Client: The target is a bacterial winged helix-turn-helix transcriptional regulator.

Target sequence: MPEGFPVELLEHVADRFRVLGDATRLSIIRVLIDEGEMNVSELVERLDSSQANISKHLRILASAGIVSRRPEGTAAFYSICDPSLVPLCSIVCDRLRAQVADNARTFAS

Starting minibinder: GLEEIRAKLQEFYEDYFDEEDYGGVPISPEELARRKALMAEAAERAVDAFQASGSTDLDELFNISDNIFWELLEAQ

Modelled complex:
Amino acid sequence: MPEGFPVELLEHVADRFRVLGDATRLSIIRVLIDEGEMNVSELVERLDSSQANISKHLRILASAGIVSRRPEGTAAFYSICDPSLVPLCSIVCDRLRAQVADNARTFAS
Amino acid sequence: GLEEIRAKLQEFYEDYFDEEDYGGVPISPEELARRKALMAEAAERAVDAFQASGSTDLDELFNISDNIFWELLEAQ
């Protein structure tokens, strides 16, 4: 690690990847990137999950600064607010897609 | 009734705190206890607000409880 990076930043970077390292949270992120702002009920329908589980993961994402929470009446709406998420997901997904394609060609030959 | 409403909120809280780490990041036993206490306070207020609203939609109950919990966390 370059000495120009503070030690406390390393822990924050690790925490960010821990937050992203959950399939339910990645599914929420994907839906919000693709479809825009949604409330908890809409996410529950889209992801076939419980309201308690979705609400928990949204709080985790909001606390990490990945989603923005907008209360409206008794509901709350969430949207992606971390500008790095779309580029990050694109890079990782493109790489994984290429690896799957390479593996399929290797096994077929 | 009121007993069913309280039971549903208790199930909601148990799902929230059944996992070892909160949000994938470990928290101290003291911070966990503090968050549990704030959630219990939010639940008490949510029951009152839900009954006052006249709603029967349990999704609304959970939304109210989550909104109050969020406010209590921010006040700390």

Consultant: All the structures and binding outcomes we discuss are computed predictions, not measurements.

Client: What does the first trial, Ile64Thr/Asn67Ile in the binder, do?

Consultant: Predicted binding is reduced, so the starting design remains the current lead. In the binder's third helix, Ile64 rests against target Thr74, while Asn67 hydrogen-bonds to target Arg69 and the Thr74 backbone. Isoleucine's side chain cannot make those bonds, but the variant has no reliable placement, and either mutation could be responsible.

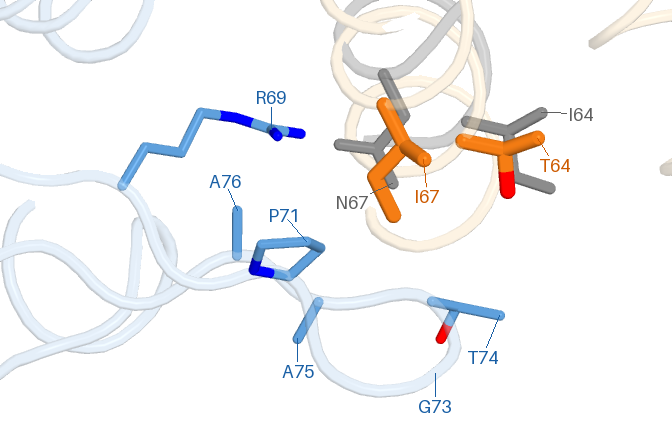
Ile64Thr/Asn67Ile near target Arg69 and Thr74, with old side chains gray, new ones orange and target residues blue. In every panel, a dashed line is a polar contact in that particular model; the description keeps to bonds found in a majority of the models.

Client: What about Phe62Tyr, in the same helix?

Consultant: Predicted binding is essentially unchanged. Either ring lies against target Gln51, and the added hydroxyl finds no partner on the target. Phe62 stays.

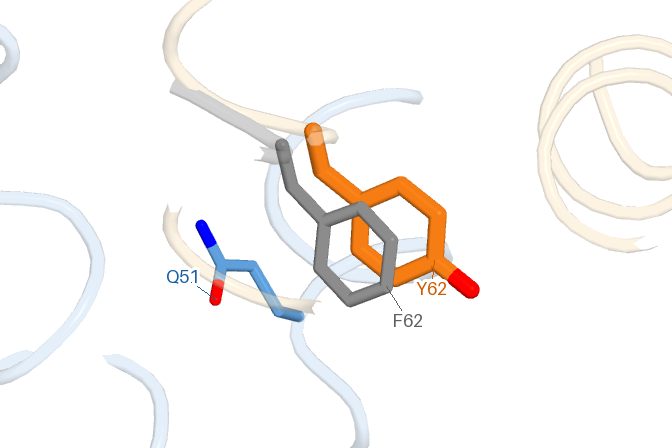
Phe62Tyr beside target Gln51.

Client: How does Glu19Lys/Val25Ile fare?

Consultant: It is a better predicted binder and becomes the current lead. Both positions lie in the loop after the binder's first helix. Glu19 forms a salt bridge with target Lys56, which Lys19 only grazes. Val25 touches target Asp15, whereas the larger Ile25 nestles among target Arg18, Val19, Arg25 and Ile60. Binder Tyr22 also gains contact with target Lys56 and Ile60, and binder Asp15 gains a hydrogen bond to target Ser50. Fuller nonpolar packing may outweigh the lost salt bridge, though neither mutation is tested alone.

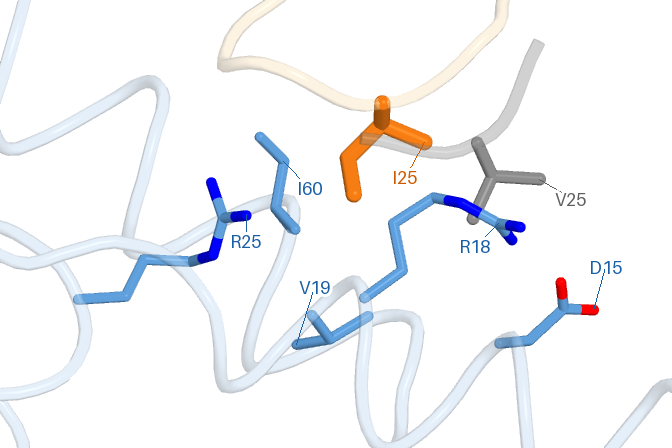
Val25Ile with target Asp15, Arg18, Val19, Arg25 and Ile60.

Client: And Asn63Leu/Ile64Trp, in the third helix?

Consultant: The predicted effect is strongly negative, and the pair is dropped. In the current lead, Asn63 hydrogen-bonds to target Gln51, and both positions touch target Thr74. Leucine removes the bonding amide and tryptophan may crowd the site, but without a dependable model of this complex, both explanations are inferences.

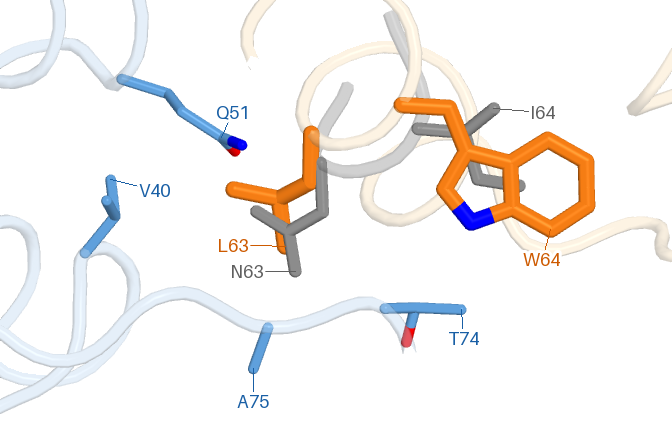
Asn63Leu/Ile64Trp near target Gln51 and Thr74.

Client: What happens with Phe12Tyr, in the first helix?

Consultant: Predicted binding is improved, and the mutation joins the current lead. Tyrosine preserves the ring's contacts with target Gln51 and Ala52 and adds a hydrogen bond to target Ser55, which seems to suit this partly polar patch. Binder Asp66 also bonds to that serine, giving up its salt bridge with target Arg59, and binder Phe69 loses contact with that arginine.

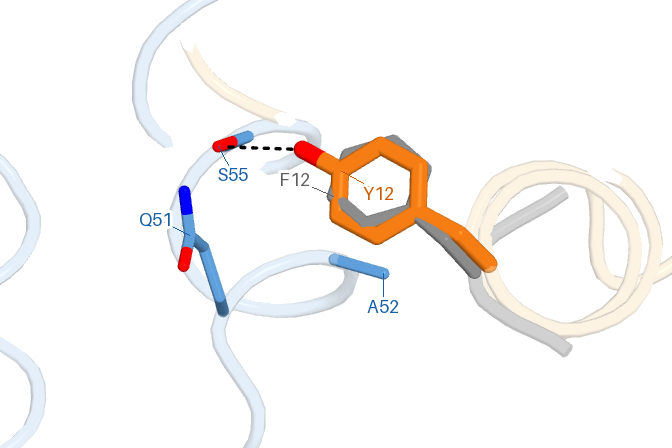
Phe12Tyr with target Gln51, Ala52 and Ser55.

Client: What does Trp70Asp do?

Consultant: It gives a much poorer predicted binder, so Trp70 stays. From the third helix, tryptophan spreads across target Arg59, Ala62, Arg69 and Tyr78. Aspartate forms salt bridges with both arginines but leaves the alanine and tyrosine, and the binder's loop loses some packing too. Complementary charge apparently cannot replace a broad aromatic surface here.

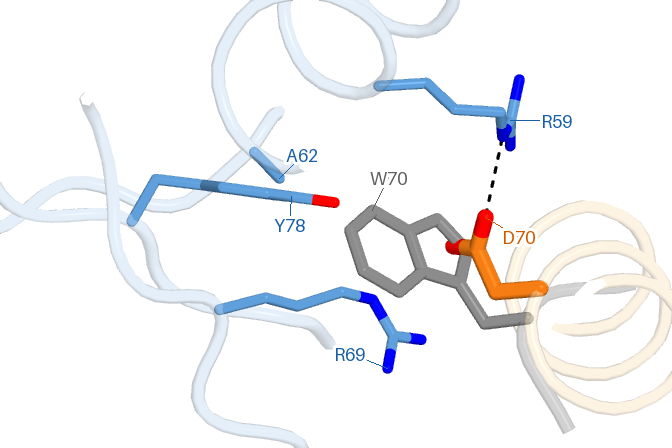
Trp70Asp among target Arg59, Ala62, Arg69 and Tyr78.

Client: How about Asn67Tyr?

Consultant: Predicted binding is sharply reduced, and Asn67 is retained. No trustworthy bound arrangement emerges. Asparagine's compact amide can both donate and accept hydrogen bonds, and a bulky tyrosine probably cannot reproduce its links to target Arg69 and the Thr74 backbone.

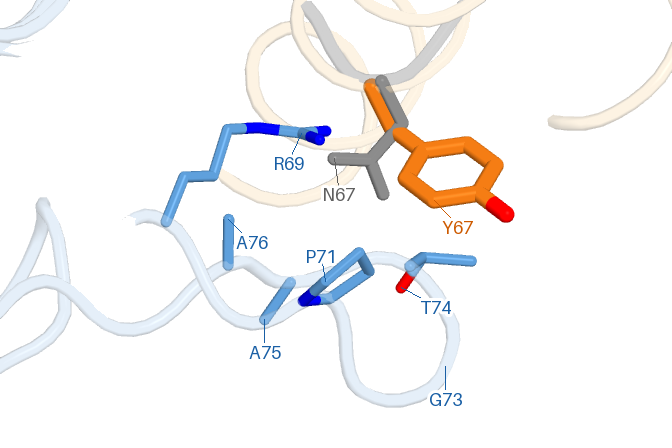
Asn67Tyr near target Arg69, Gly73 and Thr74.

Client: What comes of Tyr12Ser?

Consultant: The predicted effect is heavily negative, so Tyr12 remains. The variant cannot be placed with confidence. Serine still has a hydroxyl, but it lacks the ring that lies against target Gln51 and Ala52, and may be too short to reach target Ser55.

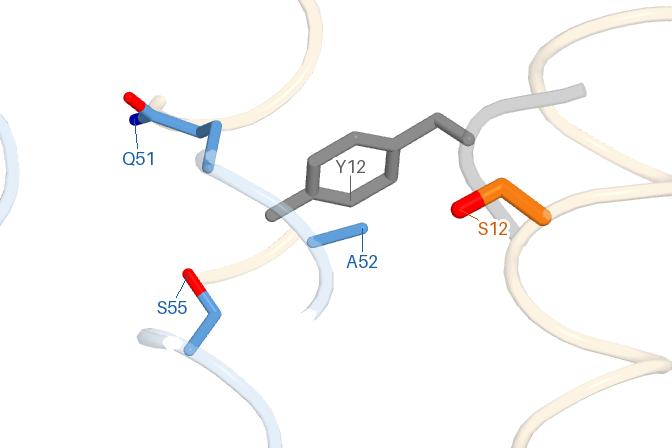
Tyr12Ser with target Gln51, Ala52 and Ser55.

Client: And the trial with Tyr12Pro/Asp15Lys?

Consultant: This is a far poorer predicted binder and is set aside. With no credible structure for the complex, the reasons are tentative. Proline removes the Tyr12 ring and can distort the first helix, while lysine reverses the charge of binder Asp15, which bonds to target Ser50 and touches target Ala52. Their effects cannot be separated.

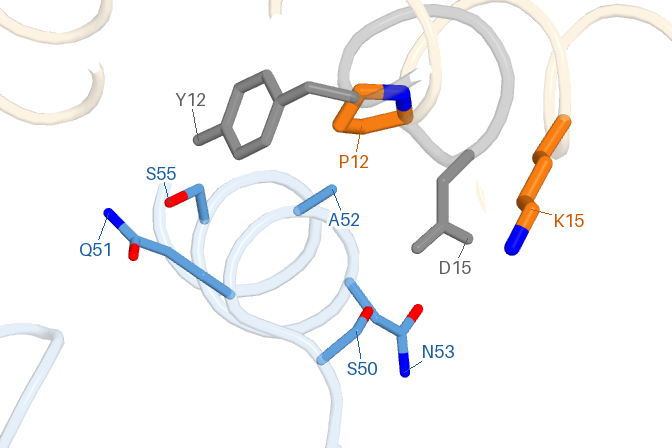
Tyr12Pro/Asp15Lys overlaid on the earlier design's pose, near target Ser50, Gln51, Ala52 and Ser55.

Client: What does the binder mutation Asp15Asn do alone?

Consultant: Predicted binding is reduced, so the aspartate stays. Asparagine is similar in size, yet it loses the hydrogen bond to target Ser50 and only brushes target Ala52 and Lys56. Binder Tyr16 and Phe69 pick up contacts with target Arg59 without making up the difference. A charged carboxylate is probably the better acceptor for that serine.

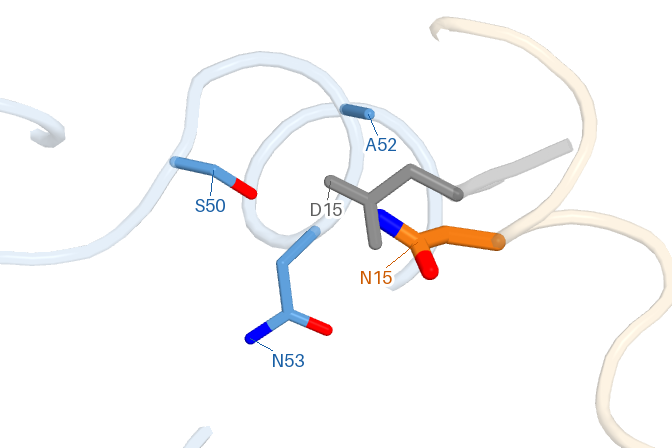
Asp15Asn near target Ser50, Ala52 and Asn53.

Client: How does Tyr16Ser/Ile64Ser turn out?

Consultant: Predicted binding is greatly reduced, and neither mutation is kept. Tyr16, in the first helix, covers target Ala52, Ser55 and Lys56, whereas Ser16 hydrogen-bonds to target Arg59. Ser64 loses isoleucine's contact with target Thr74. Although new contacts appear elsewhere, binder Asp15 lets go of target Ser50 and Ala52, and binder Ile25 leaves target Arg18. Shrinking two large side chains likely loosens the interface, with each one's share unknown.

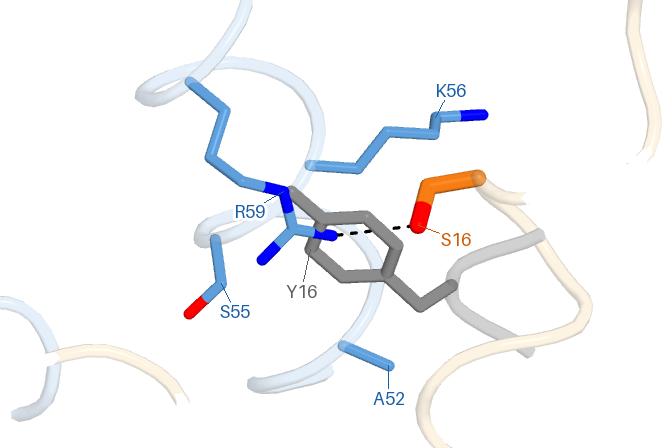
Tyr16Ser with target Ala52, Ser55, Lys56 and Arg59.

Client: What about Tyr12Trp?

Consultant: The predicted effect is roughly neutral, and the current lead keeps Tyr12. Tryptophan sits against target Ala52 and Ser55, without tyrosine's hydrogen bond or its contact with target Gln51. Binder Asp66 also loses its bond to that serine. The larger ring may compensate, suggesting that these hydrogen bonds are dispensable.

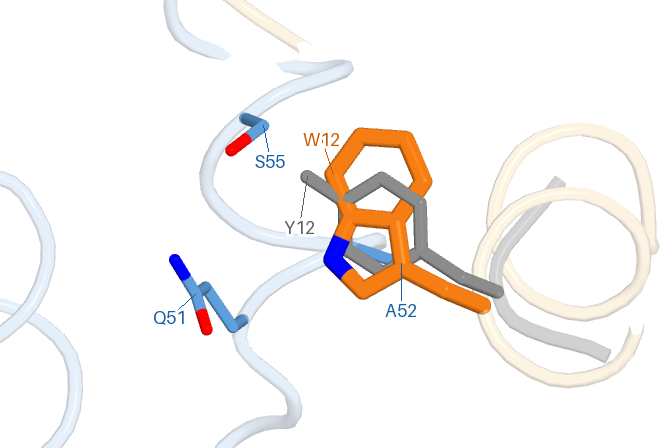
Tyr12Trp with target Gln51, Ala52 and Ser55.

Client: And Asp21Ala, in the binder's loop?

Consultant: The result is a much poorer predicted binder, so Asp21 stays. Aspartate only skims target Lys56, yet with alanine the binder docks differently, leaving Ala21 in faint contact with target Ile60, Ser63 and Ala64. Direct contacts do not explain so large a loss; perhaps aspartate helps shape the loop.

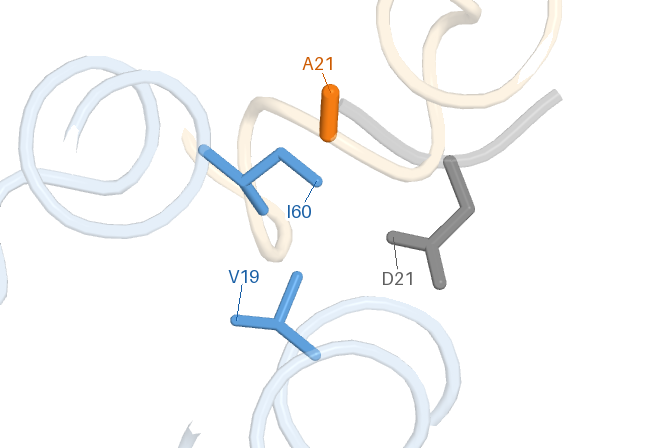
Asp21Ala near target Val19 and Ile60, with the old binder overlaid on the new pose.

Client: What is the outcome for Ile25Trp?

Consultant: The predicted effect is strongly negative, and Ile25 is kept. Isoleucine fits among target Arg18, Val19, Arg25 and Ile60, where a rigid double ring may be too large. That remains an inference, since the variant finds no convincing position on the target.

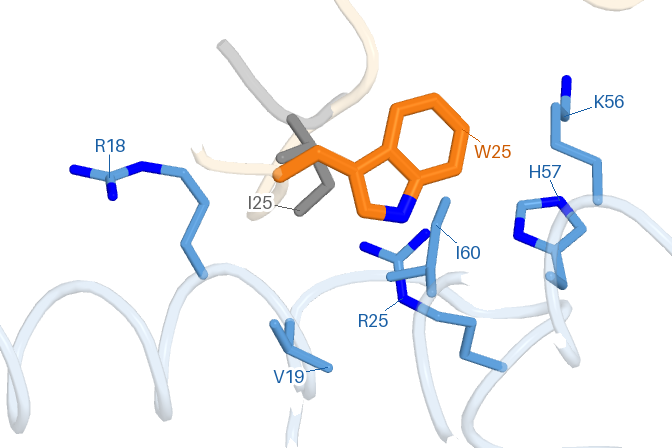
Ile25Trp overlaid on the earlier design's pose, among target Arg18, Val19, Arg25 and Ile60.

Client: How does Phe62Leu do?

Consultant: The predicted effect is positive, making this the current lead. Leucine leans on target Gln51, as phenylalanine does. Elsewhere, binder Tyr16 gains a backbone hydrogen bond with target Lys56, while binder Asp66 loses its bond to target Ser55. A smaller side chain may let the helices settle more comfortably than either aromatic ring allows.

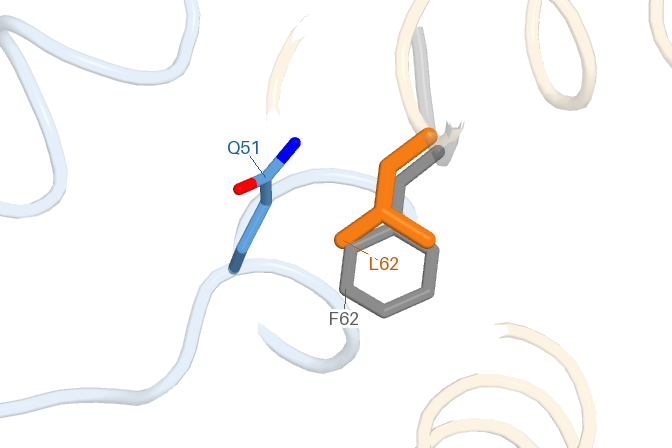
Phe62Leu beside target Gln51.

Client: What about Ser65Asn?

Consultant: Predicted binding is about the same, so Ser65 remains. Although this position is in the third helix, neither side chain makes lasting contact with the target, which probably explains the indifference.

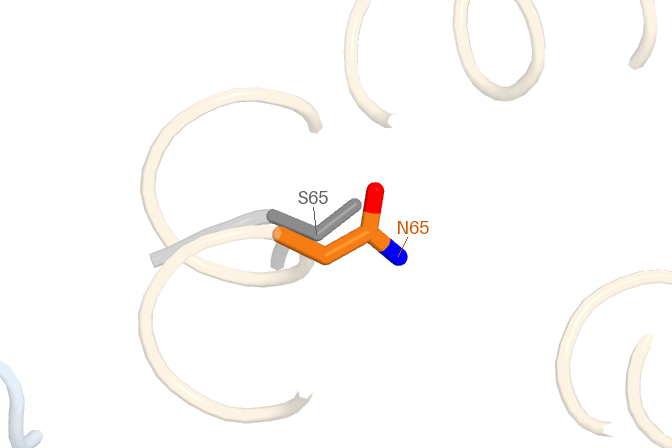
Ser65Asn, with no target residue close enough to be drawn.

Client: And Arg35Leu, in the second helix?

Consultant: This is a better predicted binder and takes over as the current lead. Arg35 has no stable target contact, whereas Leu35 rests against target Arg59, which also gains a hydrogen bond from binder Tyr22. Leucine plausibly removes repulsion between positive charges while offering a nonpolar surface to the target arginine's hydrocarbon stem.

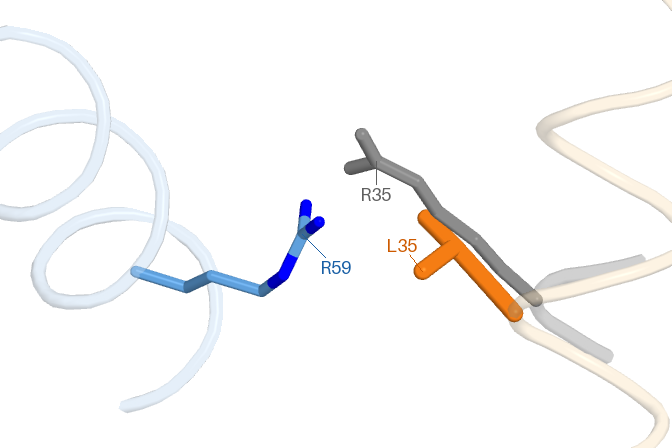
Arg35Leu beside target Arg59.

Client: What does Tyr12Met do?

Consultant: Predicted binding is greatly reduced, and Tyr12 stays. Methionine makes only glancing contact with target Ala52, losing the packing against target Gln51 and the bond to target Ser55. Binder Asn63 also slips off target Thr74. A flexible hydrophobic chain seems a poor substitute for a flat ring.

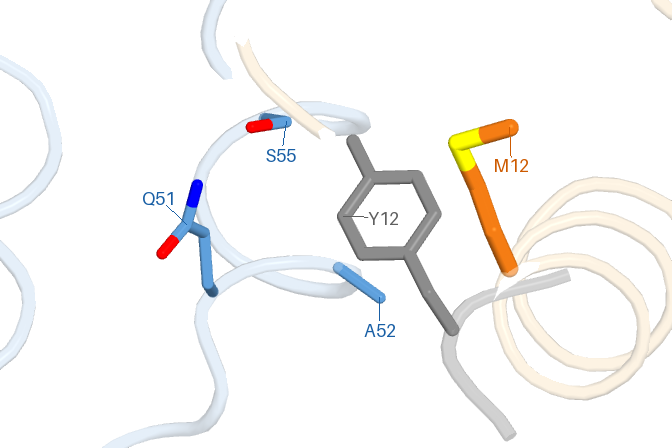
Tyr12Met with target Gln51, Ala52 and Ser55.

Client: How about Glu31Asp?

Consultant: Predicted binding is effectively unchanged, so Glu31 is retained. From the second helix, glutamate scarcely reaches target Arg59, and the shorter aspartate has no consistent contact. With the charge preserved, there appears to be little to lose.

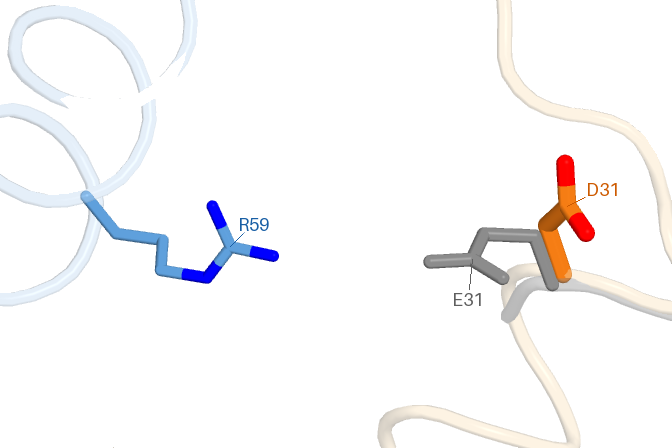
Glu31Asp near target Arg59.

Client: Which design is best overall?

Consultant: The one carrying Phe12Tyr/Glu19Lys/Val25Ile/Arg35Leu/Phe62Leu. It is a far better predicted binder than the starting design, and its interface is modelled with confidence.

Final sequence: GLEEIRAKLQEYYEDYFDKEDYGGIPISPEELARLKALMAEAAERAVDAFQASGSTDLDELLNISDNIFWELLEAQ

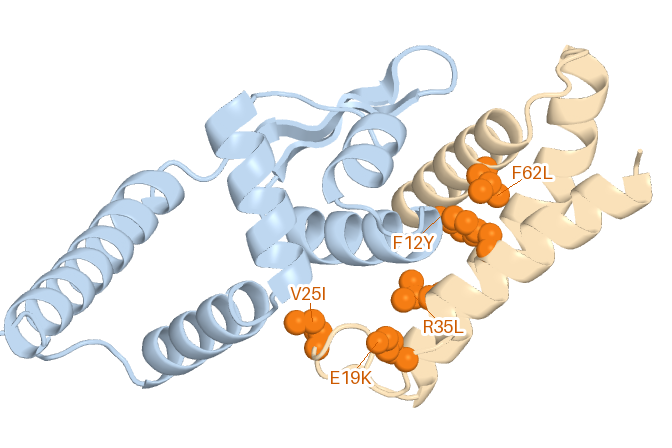
The whole final complex, with the target pale blue, the binder pale orange and side chains that differ from the start as orange spheres.

Client: So what does this target want from a binder?

Consultant: In the binder's first helix, the predictions favor tyrosine or tryptophan at 12, against target Ala52 and Ser55, and aspartate at 15, bonding to target Ser50. In the loop, they favor keeping Asp21 and placing a medium-sized branched residue, isoleucine, at 25 beside target Val19 and Ile60. Around target Arg59, they prefer nonpolar and aromatic surfaces from binder Leu35 and Trp70, with Tyr22 supplying a hydrogen bond.

Along the third helix, they favor leucine at 62 against target Gln51, and asparagine at 67 for target Arg69 and the Thr74 backbone. Binder Tyr16, Asn63 and Ile64 also look worth keeping, though they are only changed in paired mutations.

The predictions argue against removing the ring at 12, losing the negative charge at 15 or 21, putting bulky aromatics at 25 or 67, and trading Trp70's broad packing for salt bridges, even on a surface so rich in arginine.